Scientist: A phenylalanine, flanked in its loop by a proline and an arginine, stands out at this site on TcrX, a putative transcriptional regulatory protein from Planctomycetes bacterium Pla133.

The target sequence, possibly one domain of the protein, is MLCSSGKEAPSASLEEIAMNAESDGGLGLIFVVDDEPMICELAVMALGRKGYQVEVASSVPEALERFKLLSSRLAAVIVDKNLPGSNGIDLIDTFRLTVPDLPALLISGELMTGDGSFTGPTAVVGKPFRLEELSATLAEVIARRGR

The starting design, a 63-residue minibinder, is QDERRRYREAKERFREFLRKFRRYLAKRENDGDGDDDDEELERLFDEFDDNMYEFLEFLRRRR

Computed backbone of the complex, before any changes:
């Protein structure tokens, strides 16, 4: 317990400064789930340039494990719809059991009709996509996080 | 197989591009000069975006 500066009420502690740095460390933390390694590397570079922090997982078991560590800090997830042995929509639904309003961007190789009935803020980006489309859609879905 | 070779070539191009891009960013932070850097950065991004788009098209067709 450090009480080195109790004289001034708004004095910031080292823990408070560190938390503010994480909160203000760019546009937020993005968790990307895709089984293709180059897509994960692409996301780290492209979104990192935009000011996001990026964590990745290349499988559903890894994603579930890492999500337990990241969930309270996530600004959004990006999930490939086609994952080995799983559907990316089901993974997003699972994440939302813990974080119901988690913004999600679904990457799909097929055009979706837009009939999605999602429980939280969701956007879809088709393959192939441009980097500007990915980043703009991500920012839009994050802005839709209600509350 | 031709698909495996294309994948390795695309991966190699992507890594070469990442190396160029990181070197450019490091140089820009040291120099701090903005006008010529902006034009070079836009060209690097356009090249990267094109390579990435082609790679994503390949991945879409793989399935």

How do we tell what a substitution does?

Colleague: Every structure here, and every verdict on whether binding rises, falls or holds, comes from computation rather than measurement. Each mutant is compared with the template, meaning the best design so far. The starting design has no reliable placement on the target.

Scientist: What about Arg15Tyr + Met52Tyr, in the binder's first and second helices respectively?

Colleague: Neither old residue has contacts we can trust. The mutant ranks worse. Its position is also uncertain, so the structure offers no explanation.

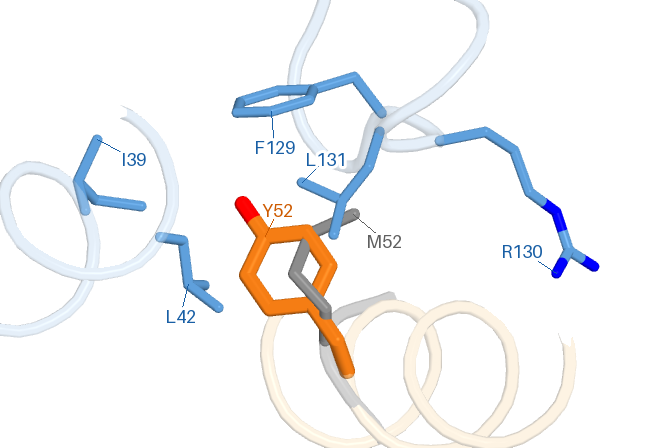
Binder Met52Tyr near target Ile39, Leu42 and Phe129, with the old side chain gray, the new one orange and target residues blue. These views use one predicted model apiece and draw its polar contacts as dashes; the text follows the consensus of the predictions, so the two can differ.

Scientist: And Lys11Tyr + Asp49Tyr, again one in each helix?

Colleague: These trade charged residues of unknown contacts for aromatic ones. Computed binding goes down, and there is still no dependable pose to interpret.

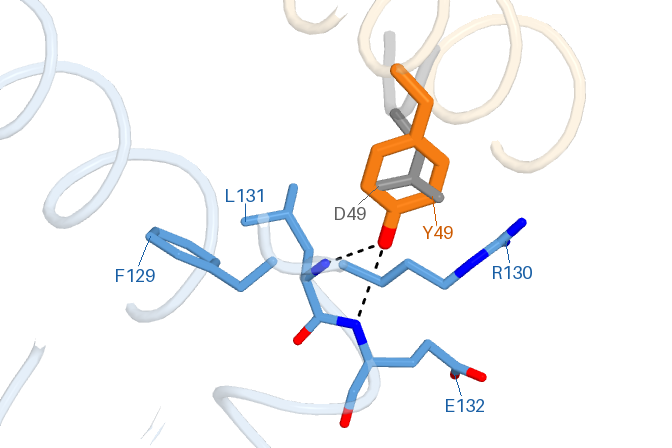
Binder Asp49Tyr beside target Phe129, Arg130, Leu131 and Glu132.

Scientist: How does Phe55Tyr + Leu59Phe fare?

Colleague: Both lie late in the second helix, with no established partners. The ranking is about the same. The added bulk leaves the placement unresolved, and we keep the starting design.

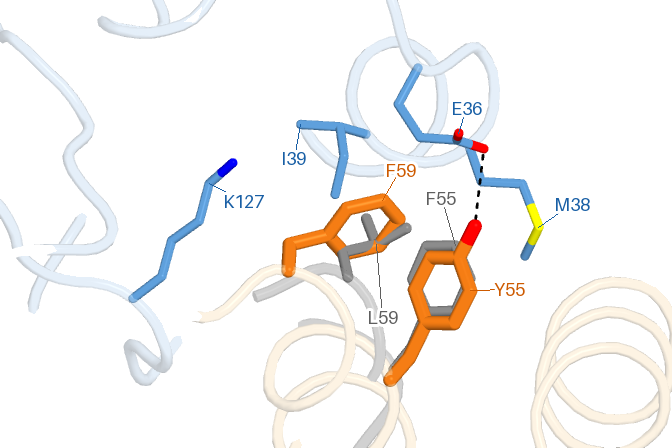
Binder Phe55Tyr + Leu59Phe with target Glu36, Met38, Ile39 and Lys127.

Scientist: What happens with Leu41Glu + Leu56Met?

Colleague: These leucines, toward opposite ends of the second helix, also lack assignable contacts. The mutant is predicted to bind more tightly and becomes the template. A credible pose now appears: binder Glu41 forms a salt bridge with target Arg49, while Met56 lies against target Ile39, Lys127, Pro128 and Phe129. A charge pair at one end and flexible hydrophobic packing at the other may fix the helix in place, though their shares cannot be separated.

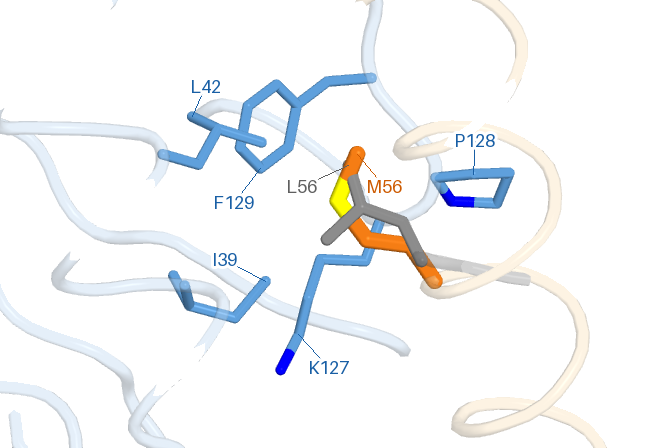
Binder Leu56Met among target Ile39, Leu42, Lys127, Pro128 and Phe129.

Scientist: What does Phe48Leu do on that template?

Colleague: Phe48, midway along the second helix, touches target Leu42, Met45 and Leu131. The modelled interface improves, so Leu48 is carried forward. It touches only target Leu42, but binder Phe14 now reaches target Ile39 and Leu42, and binder Leu18 reaches target Met38. The smaller side chain probably lets the first helix settle closer. That apparently outweighs losing binder Tyr7's hydrogen bond to target Glu36 and Met56's contact with target Ile39.

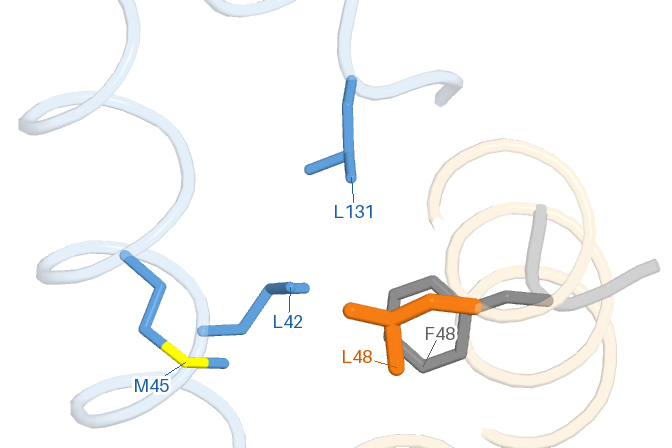
Binder Phe48Leu facing target Leu42, Met45 and Leu131.

Scientist: Where does Leu18Met + Arg63Asn leave us?

Colleague: Leu18 rests on target Met38, Glu41 and Leu42, whereas the terminal Arg63 only grazes target Asn82. This mutant is inferior by the score. Met18 shifts to target Glu41 and Met45, Asn63 has no lasting partner, and binder Phe14 and Arg15 lose target Ile39 and Met38, respectively. Branched leucine may seat the first helix better, although the terminal change could contribute.

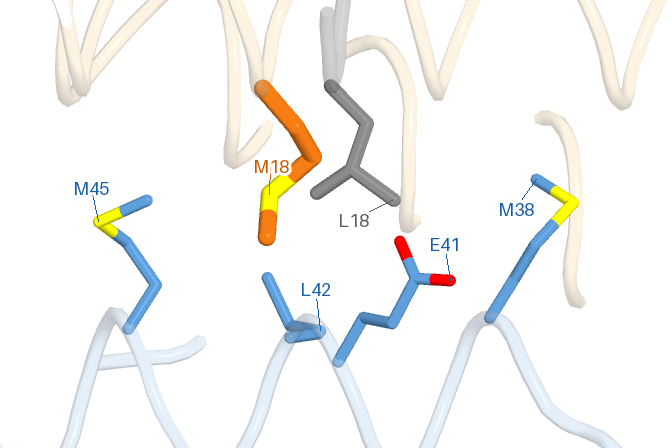
Binder Leu18Met with target Met38, Glu41, Leu42 and Met45.

Scientist: Take Phe55Met + Met56Ile.

Colleague: Phe55 covers target Glu36 and Met38, and Met56 meets target Pro128 and Phe129. Computed binding goes down sharply. The pose becomes unreliable, perhaps because one position loses its broad ring while the other gets a shorter, stiffer side chain.

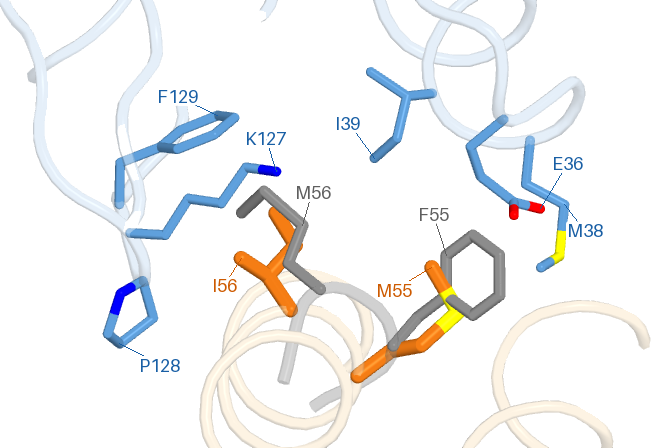
Binder Phe55Met + Met56Ile near target Glu36, Met38, Pro128 and Phe129.

Scientist: What about Phe14Leu + Tyr53Glu?

Colleague: Phe14 sits on target Met38, Ile39 and Leu42, while Tyr53 lies along target Pro128, Phe129 and Arg130. The pair ranks worse. No trustworthy placement remains, plausibly because each helix gives up an aromatic packing surface.

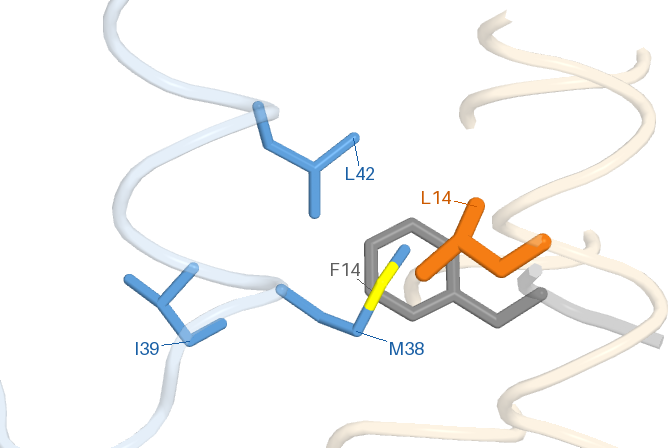
Binder Phe14Leu opposite target Met38, Ile39 and Leu42.

Scientist: And Phe14Ile + Tyr53Glu?

Colleague: The same rings are replaced, from the same contacts. This mutant is predicted to bind more weakly than the template. It does hold a pose, in which Ile14 keeps target Met38 and Leu42 but misses Ile39, and Glu53 touches only target Pro128, making no salt bridge to Arg130. Reduced packing is the likely cause, but with Glu53 in both mutants we cannot blame position 14 alone.

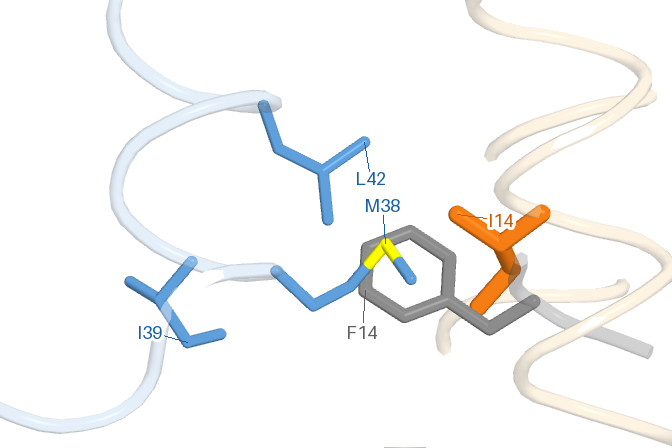
Binder Phe14Ile opposite target Met38, Ile39 and Leu42.

Scientist: How about Phe45Met by itself?

Colleague: Binder Phe45 contacts target Ala46, Arg49 and Leu131. Computed binding is essentially unchanged, and the template stays. The new methionine touches only target Arg49, which suggests that a long nonpolar side chain can stand in for the ring here.

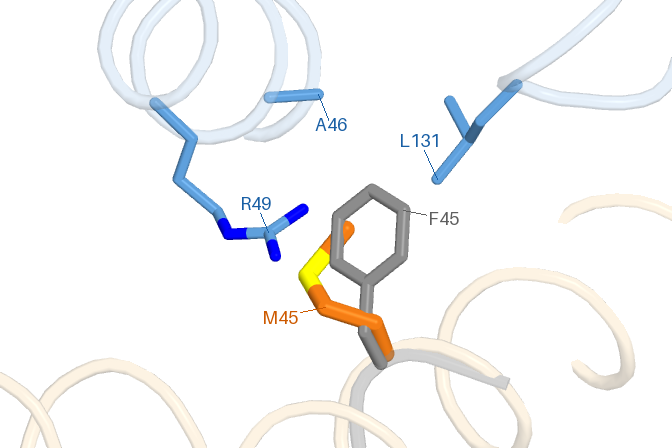
Binder Phe45Met beside target Ala46, Arg49 and Leu131.

Scientist: What does Lys11Trp bring?

Colleague: Lys11, in the first helix, leans on target Met38. The modelled interface deteriorates. Tryptophan still touches Met38, and binder Tyr7 regains its hydrogen bond to target Glu36. However, binder Arg15 and Leu18 lose target Met38, and Phe14 loses target Ile39. The bulky ring seems to displace its own helix's packing.

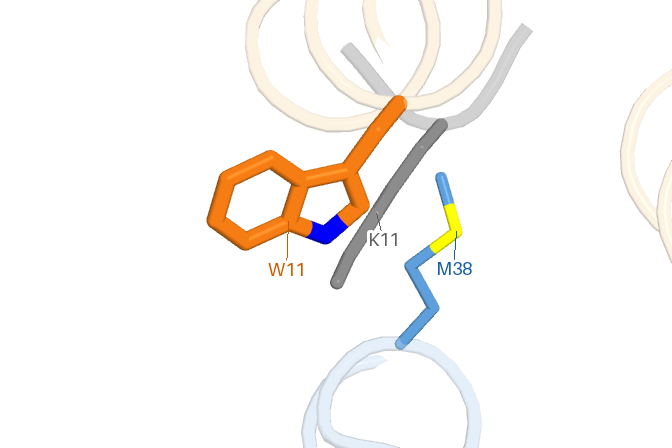
Binder Lys11Trp at target Met38, with the old binder laid onto the new pose.

Scientist: And Tyr53Leu + Glu57Asp?

Colleague: Tyr53 spans target Pro128 through Arg130, and Glu57 touches target Pro128. The mutant ranks worse. Leu53 keeps the same partners, but the shorter Asp57 hardly reaches the proline. Elsewhere, binder Met56 and Leu59 gain target Ile39 as Phe14 loses it, and binder Asp49 loses target Arg130. Smaller side chains against this loop may shift the whole binder.

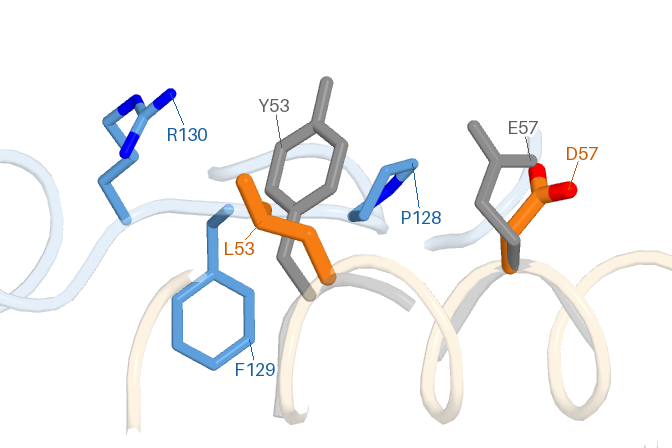
Binder Tyr53Leu + Glu57Asp along target Pro128, Phe129 and Arg130.

Scientist: What is the outcome for Phe14Lys + Arg15Pro?

Colleague: Phe14 covers target Met38, Ile39 and Leu42, with Arg15 also on Met38. The mutant is predicted to bind far more weakly. It has no credible pose. Lysine would bring a charge to a hydrophobic patch, and proline tends to break a helix, so either could be responsible.

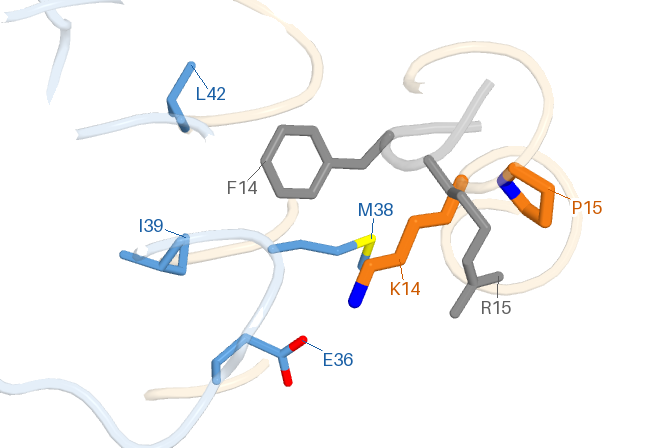
Binder Phe14Lys + Arg15Pro near target Met38, Ile39 and Leu42, with the mutant laid onto the template's pose.

Scientist: Consider Glu42Ala + Phe45Thr.

Colleague: Binder Glu42 makes a salt bridge with target Arg49, and Phe45 packs against that arginine and target Ala46 and Leu131. Computed binding goes down. Neither new residue keeps a stable contact. Since methionine is tolerated at binder position 45, the likely problem is lost reach there, the lost charge pair, or both.

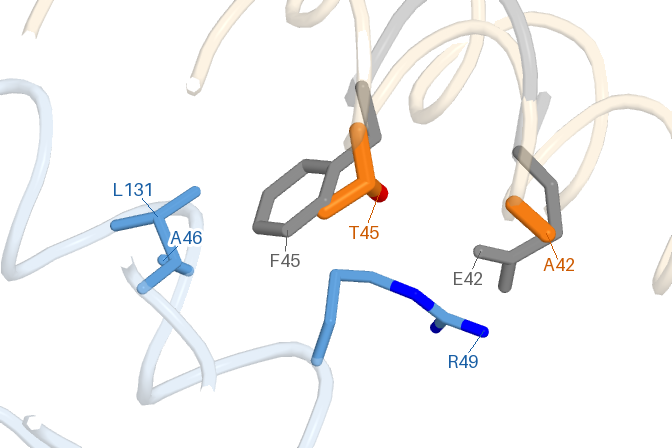
Binder Glu42Ala + Phe45Thr with target Ala46, Arg49 and Leu131.

Scientist: How does Met52Ser + Arg60Lys compare?

Colleague: Met52 sits among target Leu42, Phe129, Arg130 and Leu131, and Arg60 lies against target Lys127. The mutant is far superior by the score and becomes the template. Ser52 touches only target Leu42, and Lys60 just brushes target Gly109, Lys127 and Pro128. Meanwhile, binder Arg22 gains target Met45 and Met56 recovers target Ile39. As at position 48, less central bulk may let the surroundings fit better, but serine's effect is not isolated from lysine's.

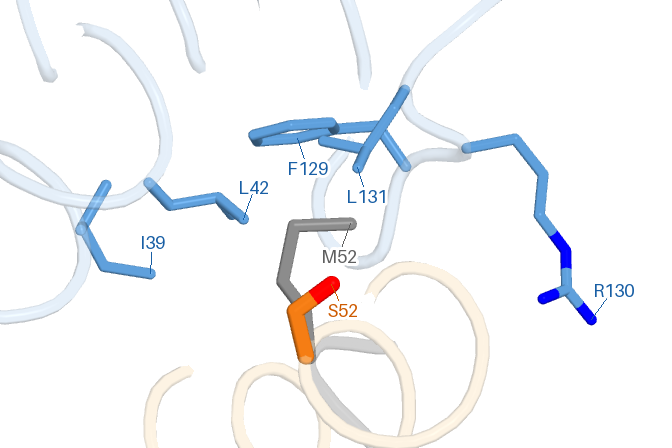
Binder Met52Ser facing target Ile39, Leu42, Phe129, Arg130 and Leu131.

Scientist: What about Lys11Arg + Arg15Lys?

Colleague: Both old residues rest on target Met38. The ranking holds roughly level, so the template stays. Both replacements keep that contact, presumably because lysine and arginine offer similar flexible hydrocarbon stems.

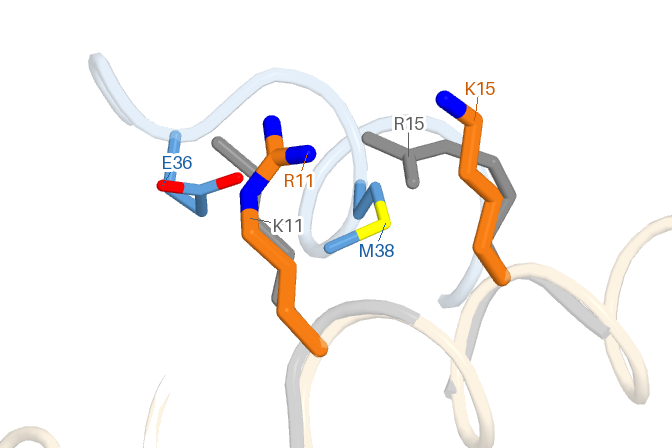
Binder Lys11Arg + Arg15Lys near target Glu36 and Met38.

Scientist: And Phe21Asp + Asp49Trp?

Colleague: Phe21 touches target Met45. Binder Asp49 forms a salt bridge with target Arg130 and a hydrogen bond to the backbone of target Leu131. The modelled interface deteriorates severely. The placement is no longer dependable. Tryptophan cannot reproduce the carboxylate's interactions and aspartate is a poor partner for methionine, so both changes may hurt.

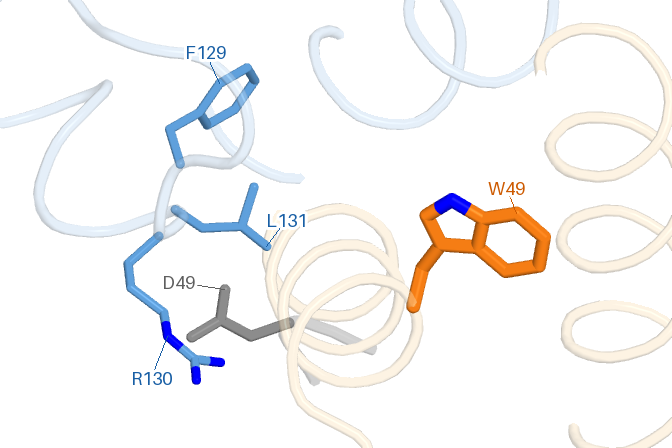
Binder Asp49Trp by target Phe129, Arg130 and Leu131, with the mutant laid onto the template's pose.

Scientist: What happens with Glu47Asp + Leu59Lys?

Colleague: Glu47 has no persistent target contact, and Leu59 only skims target Glu36 and Ile39. The mutant is predicted to bind more tightly and becomes the template. Asp47 remains unengaged, while Lys59 forms a salt bridge with target Glu36, and binder Lys60 gains a hydrogen bond to the backbone of target Lys127. Matching the target's acidic edge is the likelier explanation, though the substitutions come together.

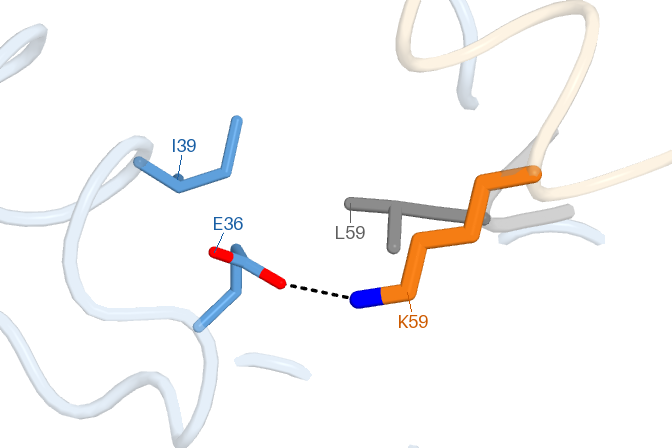
Binder Leu59Lys beside target Glu36 and Ile39.

Scientist: Which design is best overall?

Colleague: That one, carrying Leu41Glu + Glu47Asp + Phe48Leu + Met52Ser + Leu56Met + Leu59Lys + Arg60Lys. It ranks far better than the start and has a confidently predicted interface.

Its sequence is QDERRRYREAKERFREFLRKFRRYLAKRENDGDGDDDDEEEERLFDDLDDNSYEFMEFKKRRR

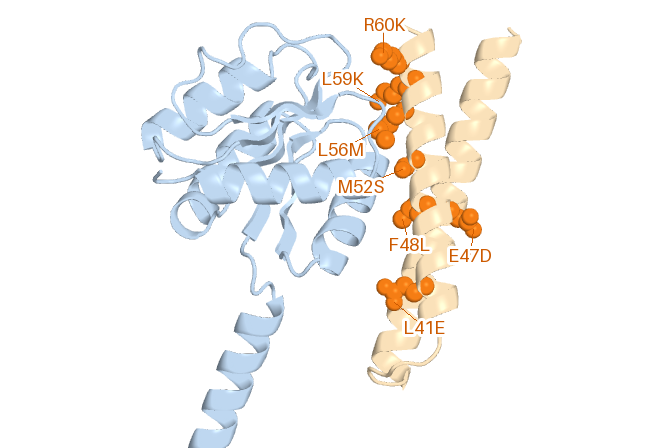
The final complex, with the target pale blue, the binder pale orange and side chains that differ from the start as orange spheres.

Scientist: So what does this target want from a binder?

Colleague: The predictions favor hydrophobic cover for its helix and neighboring loop. Binder Phe14, Leu18 and Phe55 cover the patch around target Met38, Ile39 and Leu42, Phe21 meets target Met45, and Tyr53 and Met56 lie on the loop at target Pro128 and Phe129. Binder position 45 accepts phenylalanine or methionine, and positions 11 and 15 take lysine or arginine. Opposite target Leu42, the preference is for modest size: leucine at binder position 48 and probably serine at 52.

Around the rim, they favor complementary polar groups. Binder Glu41 pairs with target Arg49, Asp50 with target Arg130, Arg22 with target Glu41, and Lys59 with target Glu36, while binder Asp49 and Lys60 hydrogen-bond to the target's backbone.

They argue against tryptophan at binder position 11 and, on the less certain evidence of paired substitutions, against large aromatics at 49, a charge at 14 or 21, proline in the first helix, and trimming the side chains that cover the hydrophobic patch and loop.